# Minibinder mutations against a DUF2200 domain-containing protein

The target was a DUF2200 domain-containing protein.

Target sequence: MLSTRPADAGYPDGMSRVFTMSVASVYVHYVAKAERKGRTRADVDEVTRWLTGFSQSELEAHLTAGTTFEDFFAAAHLNPEATKITGVICGIRVEEIDDPLMQKIRYLDKLVDEVARGKQMSRILRG

Starting binder sequence: MSKKEEILKALEELDDKRLLELMANSVEVAKEFKSLEEFEEFRDSVVAVFGYGPVFFSDGEDELKKREAQ

Modelled complex:
């Protein structure tokens, strides 16, 4: 009997707690992670803008306002090339996530992880 | 209290801010684990309960990978 989660990774009962957390509360840690590896806030902002379609000023407004992940991605114009984001983050294949909001959050997580690992921006920004 | 126990307590108490702070320091958390496999099992348990495993767990994974390569 296999005890691992299925490839389509379901959520526990109820909504994920991250959906109603502010993007800003997590974003400071994205930046810290990148900076520990010699990358910059600007690199994190760039992958975030690429994914969401926000301008820099729109991104900053959401961070200042404390916009939740669910409202953040509801307002976004998700890059159609996001479906090219594949691979594992925290033990889960991002392309196999069923919940659309969790998948979008994981796309962002994957991009930030690639920034922190030193991947070239031209390879991070699929397209 | 161990870092592992602090994370589990934050989950139980629905203290998401504290949970994120602890998980952001996953290198310190990783020191309580003997192997990458044990850390990955813990991470998967947190993800199952919280519904999200912050990307910060990769720092702990990297630390354990470095230990095993030595």
């Amino acid at each position: 009997m296999l005890s691992t989660r299925p490839a389509d990774a379901g959520y526990p009962d109820g909504m994920s707690r991250v959906f109603t957390m502010s993007v800003a509360s997590v974003y400071v840690h994205y930046v810290a992670k990148a900076e520990r590896k010699g990358r910059t806030r600007a690199d994190v902002d760039e992958v975030t803008r690429w994914l969401t379609g926000f301008s820099q000023s729109e991104l900053e407004a959401h961070l200042t306002a404390g916009t939740t992940f669910e409202d953040f991605f509801a307002a976004a114009h998700l890059n159609p090339e996001a479906t090219k984001i594949t691979g594992v983050i925290c033990g889960i294949r991002v392309e196999e996530i069923d919940d659309p909001l969790m998948q979008k959050i994981r796309y962002l997580d994957k991009l930030v992880d690639e920034v922190a690992r030193g991947k070239q921006m031209s390879r991070i920004l699929r397209g | 209290m161990s870092k592992k126990e602090e994370i589990l307590k934050a989950l139980e108490e629905l203290d998401d801010k504290r949970l994120l702070e602890l998980m952001a320091n996953s290198v310190e958390v990783a020191k309580e684990f003997k192997s990458l496999e044990e850390f990955e099992e813990f991470r998967d348990s947190v993800v199952a309960v919280f519904g999200y495993g912050p990307v910060f767990f990769s720092d702990g994974e990297d630390e354990l990978k470095k230990r095993e390569a030595q």

All structures and binding effects described here were predicted, and none was measured.

1. The first candidate carried F50S/Y52A. Binder F50, in helix 3, had rested against target R17 and M21, while loop residue Y52 had touched target V18, I105 and R106 and hydrogen-bonded to D109. As far as predicted binding went, the pair was beneficial, and it became the template, the design on which further mutations were made. S50 made backbone hydrogen bonds with target S16 and V18, A52 sat against V18 and M21, and binder G51 gained a backbone hydrogen bond to target R106. Smaller side chains probably let the main chain settle closer, though neither mutation was tested alone.

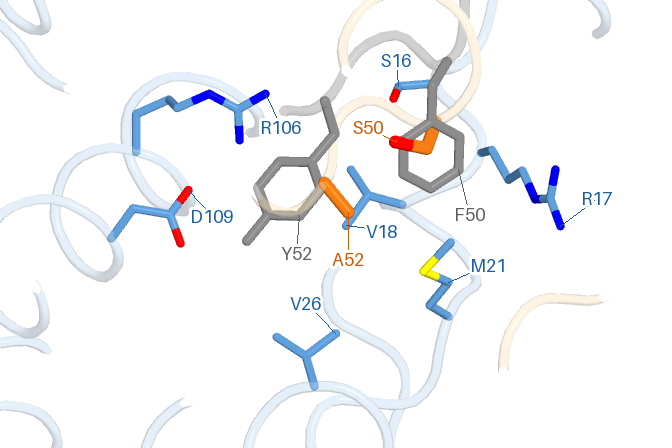
F50S/Y52A, with old side chains gray, new ones orange, and target residues including S16, V18, M21 and R106 blue. Only one of the repeated predictions is pictured each time, with dashes for its possible hydrogen bonds; some don't hold up in repeat predictions, and the text doesn't count them.

2. D15S/S50W changed a binder loop aspartate that grazed target R17 and the serine whose backbone bonded to target S16 and V18. The takeaway was that predicted binding deteriorated sharply, and the template was kept. W50 retained the V18 bond and leaned on target R17, V18 and M21, but the S16 bond disappeared and binder A52 lost target M21. The indole may have crowded the loop, although D15S could also have contributed.

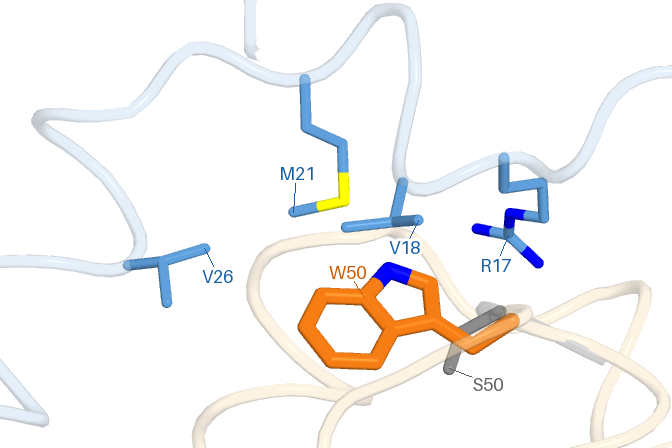
S50W beside target R17, V18, M21 and V26.

3. V49I/F57V altered two peripheral binder residues: V49 in helix 3 had brushed target R17, and F57 in helix 4 had brushed target C90. With both engineered in, the target was predicted to find the binder a far looser partner, so neither was adopted. I49 remained marginal, V57 had no lasting contact, and binder S58 lost its hydrogen bond to target D113. These small changes did not explain so large a loss.

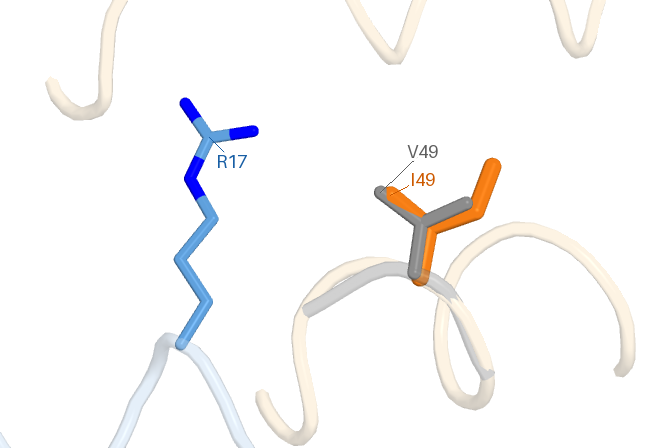
V49I beside target R17.

4. S50F/P54S restored phenylalanine at the binder position bonded to target S16 and V18, and replaced a helix 4 proline lying against target I92, R106 and D109. For predicted binding, the pair was detrimental, and the template stood. F50 kept both backbone bonds, and S54 met target C90 and bonded through its backbone to D109. As with W50, however, binder A52 lost target M21, suggesting that a ring at position 50 competed for that surface. The share due to P54S was unresolved.

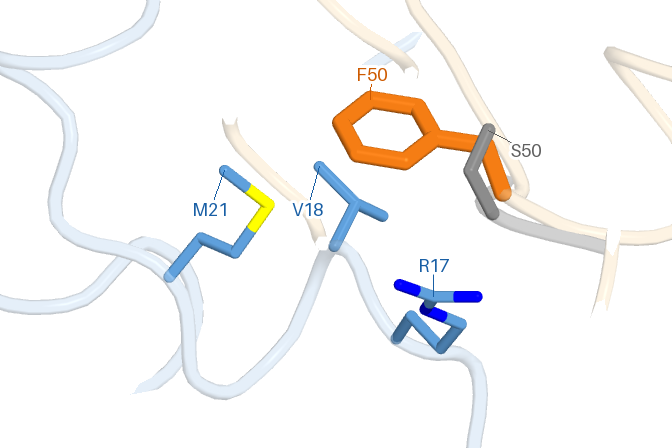
S50F beside target R17, V18 and M21.

5. D16M replaced a helix 2 aspartate that formed a salt bridge with target R17 and touched M21. The takeaway here was that predicted binding held roughly steady, leaving the template unchanged. M16 lay against both target residues, binder L20 traded target S25 for H29, and binder A24 gained a backbone hydrogen bond to target R36. The new contacts may have offset the missing salt bridge. Binder A52 again lost target M21, so that loss was not always costly.

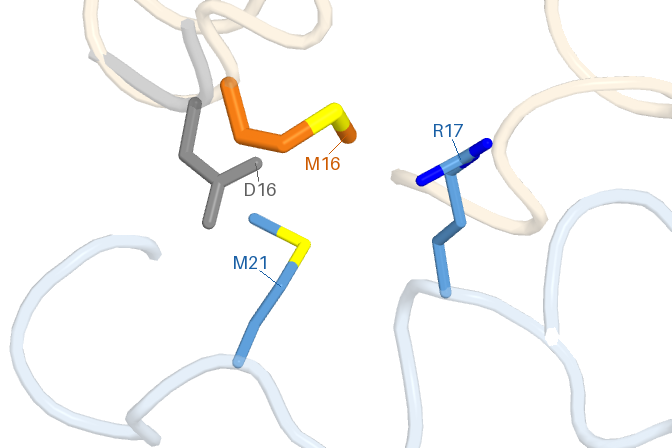
D16M beside target R17 and M21.

6. M23Q/P54A changed a helix 2 methionine with no persistent target contact and the proline that touched target I92, R106 and D109. The target was predicted to find this binder a tighter partner, and it became the template. Q23 stayed off the interface, while A54 nestled against target C90 and R106. Alanine may have fitted the start of helix 4 better than the rigid proline ring, but an indirect benefit from Q23 could not be excluded.

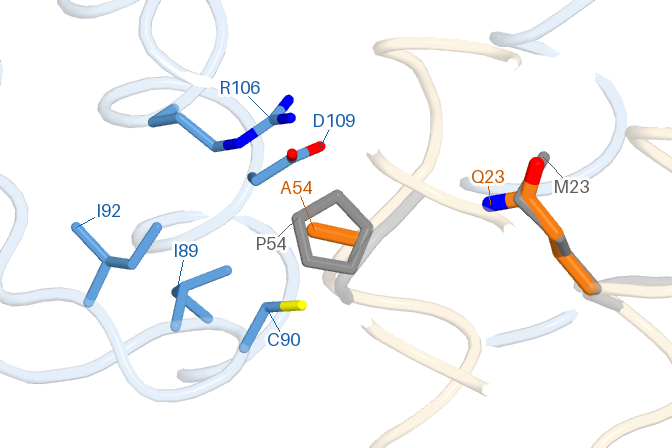
M23Q/P54A, shown with target I89, C90, I92, R106 and D109.

7. D59P replaced the helix 4 aspartate that formed salt bridges with target K33, R36 and K37. As far as modelled binding went, it was severely detrimental and was dropped. The binder could no longer be placed reliably on the target. Proline has neither a negative charge nor the amide hydrogen that a helix relies on, so it probably both gave up the salt bridges and disturbed helix 4.

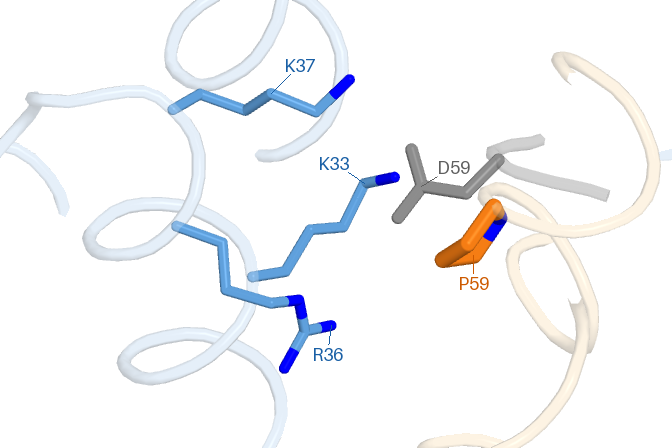
D59P laid onto the earlier design's pose, with target K33, R36 and K37.

8. S50F/A52Y returned both original aromatics to the binder. In this template, S50 shared a main-chain hydrogen bond with target V18, and A52 touched V18 and M21. The takeaway was a steep deterioration in predicted binding, and the small residues stayed. Y52 reached target V18, M102, I105 and R106 and bonded to D109, but the backbone bonds from binder positions 50 and 51 vanished. In agreement with the first candidate, close main-chain approach seemed worth more than aromatic contact.

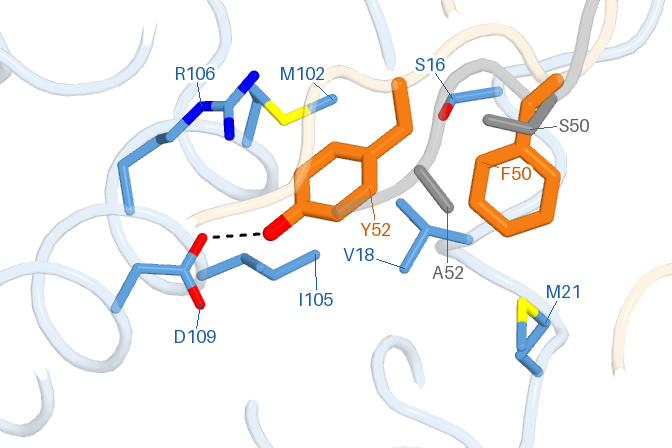
S50F/A52Y, with the old binder laid onto the new pose, near target V18, M21, M102, I105, R106 and D109.

9. R43E/V49M changed two helix 3 residues. R43 had lain against target C90 and hydrogen-bonded to its backbone, and V49 had made a backbone hydrogen bond to target Y11. With these mutations, the target was expected to find a much looser partner, and the template was retained. No dependable binding arrangement emerged. Glutamate cannot donate a hydrogen bond to a backbone carbonyl as arginine can, which offered one explanation, though V49M was not ruled out.

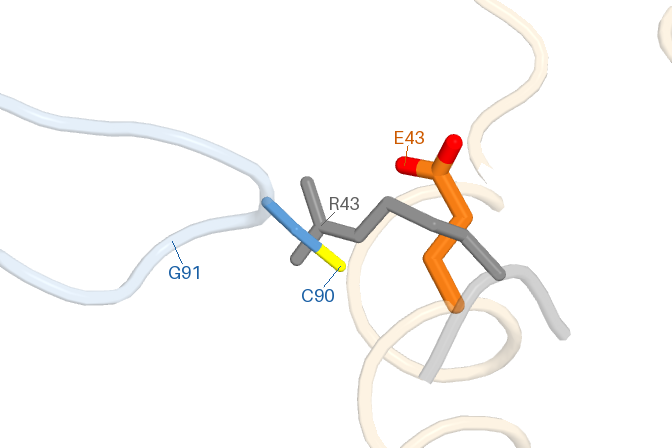
R43E laid onto the earlier design's pose, with target C90 and G91.

10. A52F/F56S enlarged the loop alanine touching target V18 and M21 and removed the helix 4 ring seated against target V26, H29 and Y30. For predicted binding, the pair was strongly detrimental and was set aside. F52 reached the same residues as alanine, while S56 only skimmed target C90. The binder shifted, losing its main-chain bond to target V18 and bringing its K65 near the like-charged target R117. Loss of a hydrophobic anchor was a likely cause, possibly compounded by bulk in the loop.

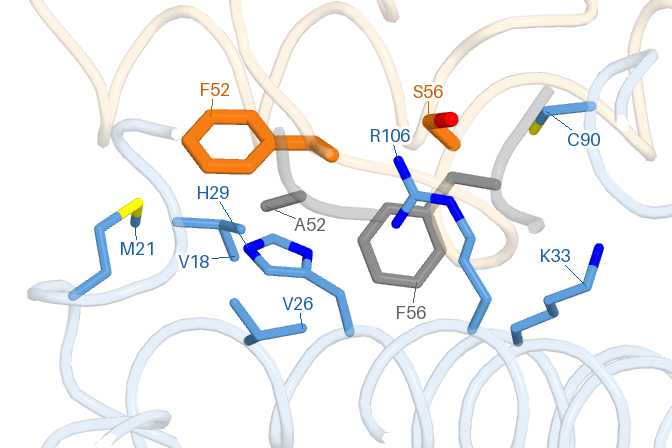
A52F/F56S with target residues including V18, M21, V26, H29 and C90.

11. L20F replaced a helix 2 leucine resting on target S25 and V26. The takeaway for L20F was that computed binding deteriorated greatly, so leucine remained. F20 contacted target M21, V26 and H29, but binder S50 lost its main-chain bond to target V18. The larger, flatter side chain may have propped the binder away from the target there.

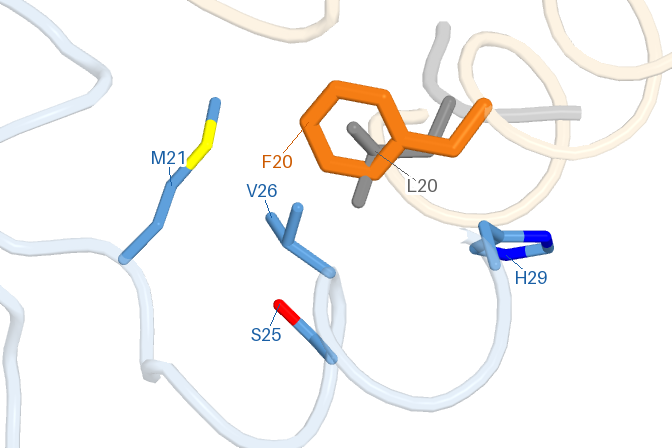
L20F beside target M21, S25, V26 and H29.

12. D16Q/A24D altered helix 2 at the aspartate paired with target R17 and the alanine touching target H29. The target was predicted to find this candidate a far looser partner, and it was not carried forward. Q16 lay against target R17 and M21, D24 hydrogen-bonded to H29, and binder S50 lost its bond to target V18. Because D16M had surrendered the salt bridge without evident cost, suspicion fell on the penalty for partly burying a charge at position 24, though A24D was not isolated.

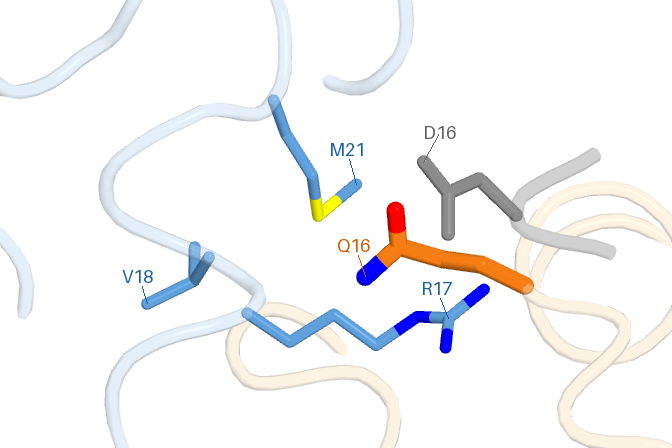
D16Q beside target R17, V18 and M21.

13. G51L/A52Y changed adjacent binder loop residues: the glycine whose backbone bonded to target R106 and the alanine against target V18 and M21. As far as predicted binding went, the pair was highly detrimental, and the template stood. The modelled placement was too uncertain to read contacts from. Glycine permits backbone angles that leucine disfavors, so the turn may have been strained as well as crowded.

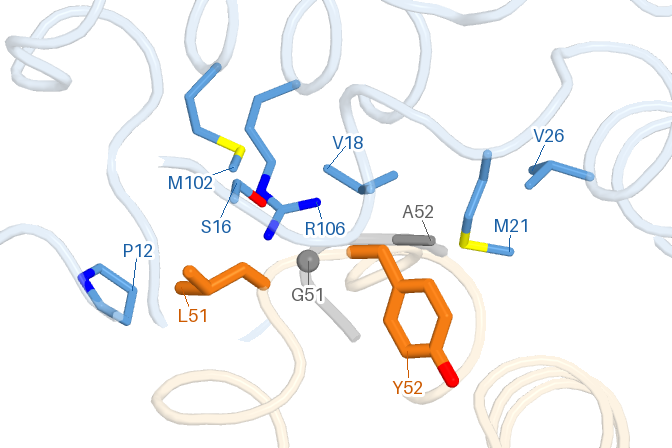
G51L/A52Y with target residues including S16, V18, M21, M102 and R106.

14. V49W/A52M enlarged the helix 3 valine whose backbone bonded to target Y11 and the loop alanine touching target V18 and M21. The takeaway was that predicted binding fell sharply, and both were discarded. W49 only grazed target A9, M52 found no new partners, and the backbone bonds to target Y11 and V18 were lost. Added bulk at either position could have kept this segment from seating closely.

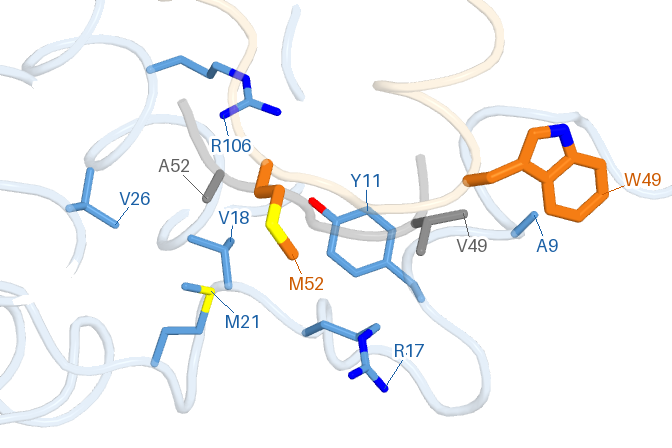
V49W/A52M with target residues including A9, Y11, V18 and M21.

15. S45I replaced a helix 3 serine that had no sustained contact with the target. With it engineered in, the target was predicted to find a tighter partner, and this candidate became the template. I45 also stayed clear of the target, and binder S58 lost its hydrogen bond to target D113, so the contacts did not explain the gain. Isoleucine might have steadied helix 3 or improved the binder's internal packing.

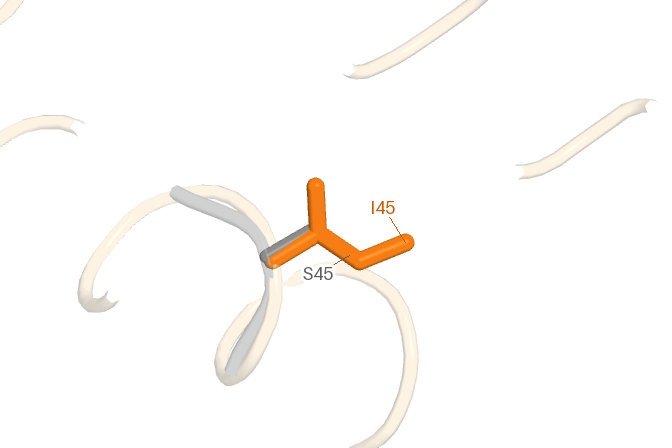
S45I, with no target residue near enough to be drawn.

16. A48E/S58E placed glutamates at a helix 3 position skimming target G10 and Y11 and a helix 4 position hydrogen-bonded to target K33. For modelled binding, the pair was detrimental, and the template was kept. E48 remained peripheral. E58 formed a salt bridge with target R117 and bonded to the backbone of C90, but it also approached D113, and binder V47 lost target C90. Repulsion from target D113 may have outweighed the new bonds, with the role of A48E uncertain.

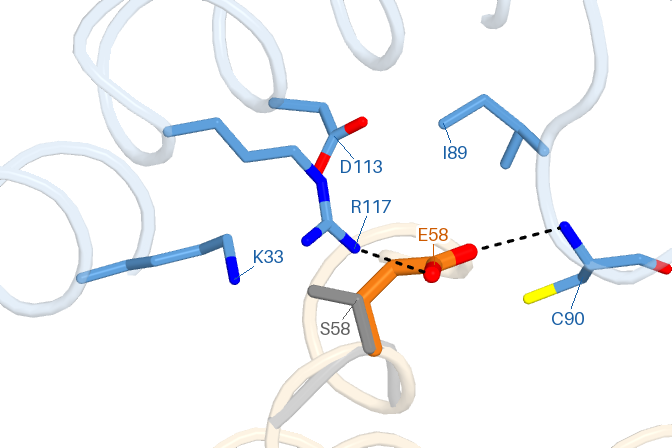
S58E beside target K33, I89, C90, D113 and R117.

17. A48K/F57Y changed the same binder alanine near target G10 and Y11, along with a helix 4 phenylalanine that had no stable target contact. The takeaway was that predicted binding deteriorated, so neither was adopted. Neither new side chain engaged the target. Binder S58 regained its bond to target D113, while binder F56 lost target V26. A disturbed fit at neighboring F56 was possible, but the contacts gave no firm explanation.

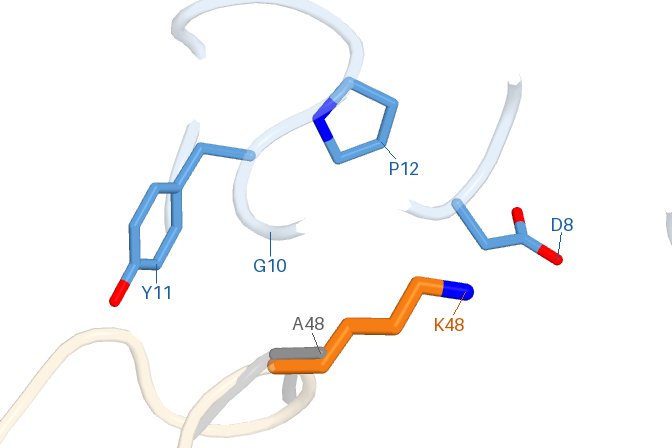
A48K with target D8, G10, Y11 and P12.

18. S58D replaced the helix 4 serine hydrogen-bonded to target K33. The target was predicted to find this binder a much looser partner, and serine stayed. D58 formed salt bridges with target K33 and R117 but sat close to D113. Meanwhile, binder D62 lost its own bridge to target R117, and binder A54 lost target R106. As with glutamate, a carboxylate beside target D113 seemed unfavorable, and here it may also have drawn R117 from an existing partner.

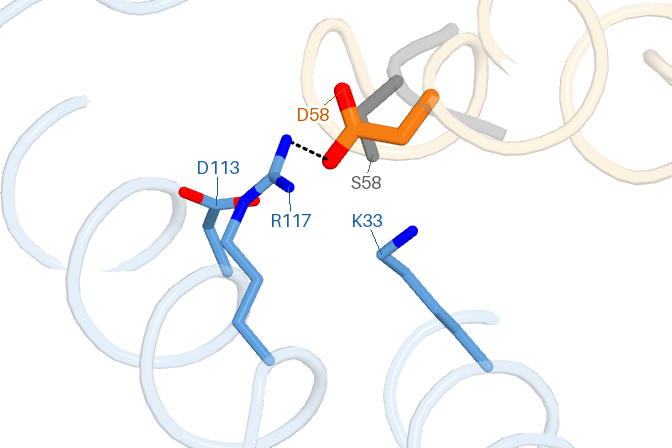
S58D beside target K33, D113 and R117.

The best design was candidate 15, which carried M23Q/S45I/F50S/Y52A/P54A and was predicted to bind far better than the starting binder.

Final binder sequence: MSKKEEILKALEELDDKRLLELQANSVEVAKEFKSLEEFEEFRDIVVAVSGAGAVFFSDGEDELKKREAQ

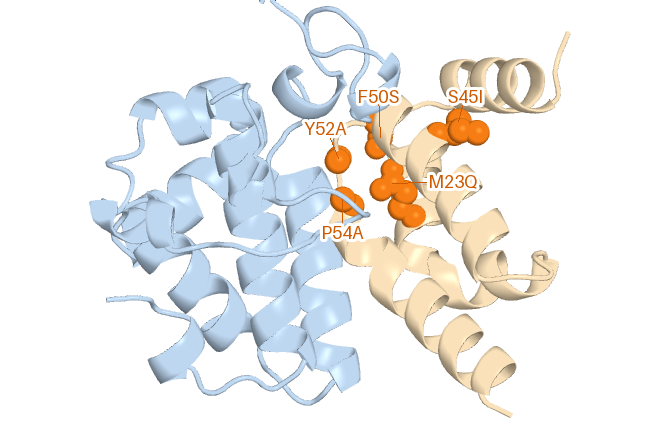
The whole final complex, with the target pale blue, the binder pale orange, and side chains that differ from the start as orange spheres.

The predictions favored a compact turn between binder helices 3 and 4. With S50, G51 and A52, the main chain hydrogen-bonded to target V18 and R106 while alanine covered V18 and M21, and nearby binder A54 met target C90 and R106. Every candidate that enlarged position 50, 51 or 52 fared worse, although each carried two mutations.

Around that turn, the favored design supplied nonpolar side chains. Binder L20 lay against target M21, S25 and V26, where phenylalanine was a poor substitute, and binder A24 touched target H29. Binder F56 covered target V26, H29 and Y30, and binder V55, which was never varied, sat among target Y30, K33, D109 and D113. Binder V47 joined R43 in contacting target C90. Away from the interface, isoleucine was preferred to serine at binder position 45.

The favored charge pattern paired binder D59 with target K33, R36 and K37, and binder D62 with target R117, while keeping a neutral serine at position 58. The salt bridge from binder D16 appeared replaceable by methionine's nonpolar contact. The predictions argued against bulk in the turn, proline at position 59 and an acid beside target D113, and less directly against acids at positions 24 and 43 or removal of the ring at position 56.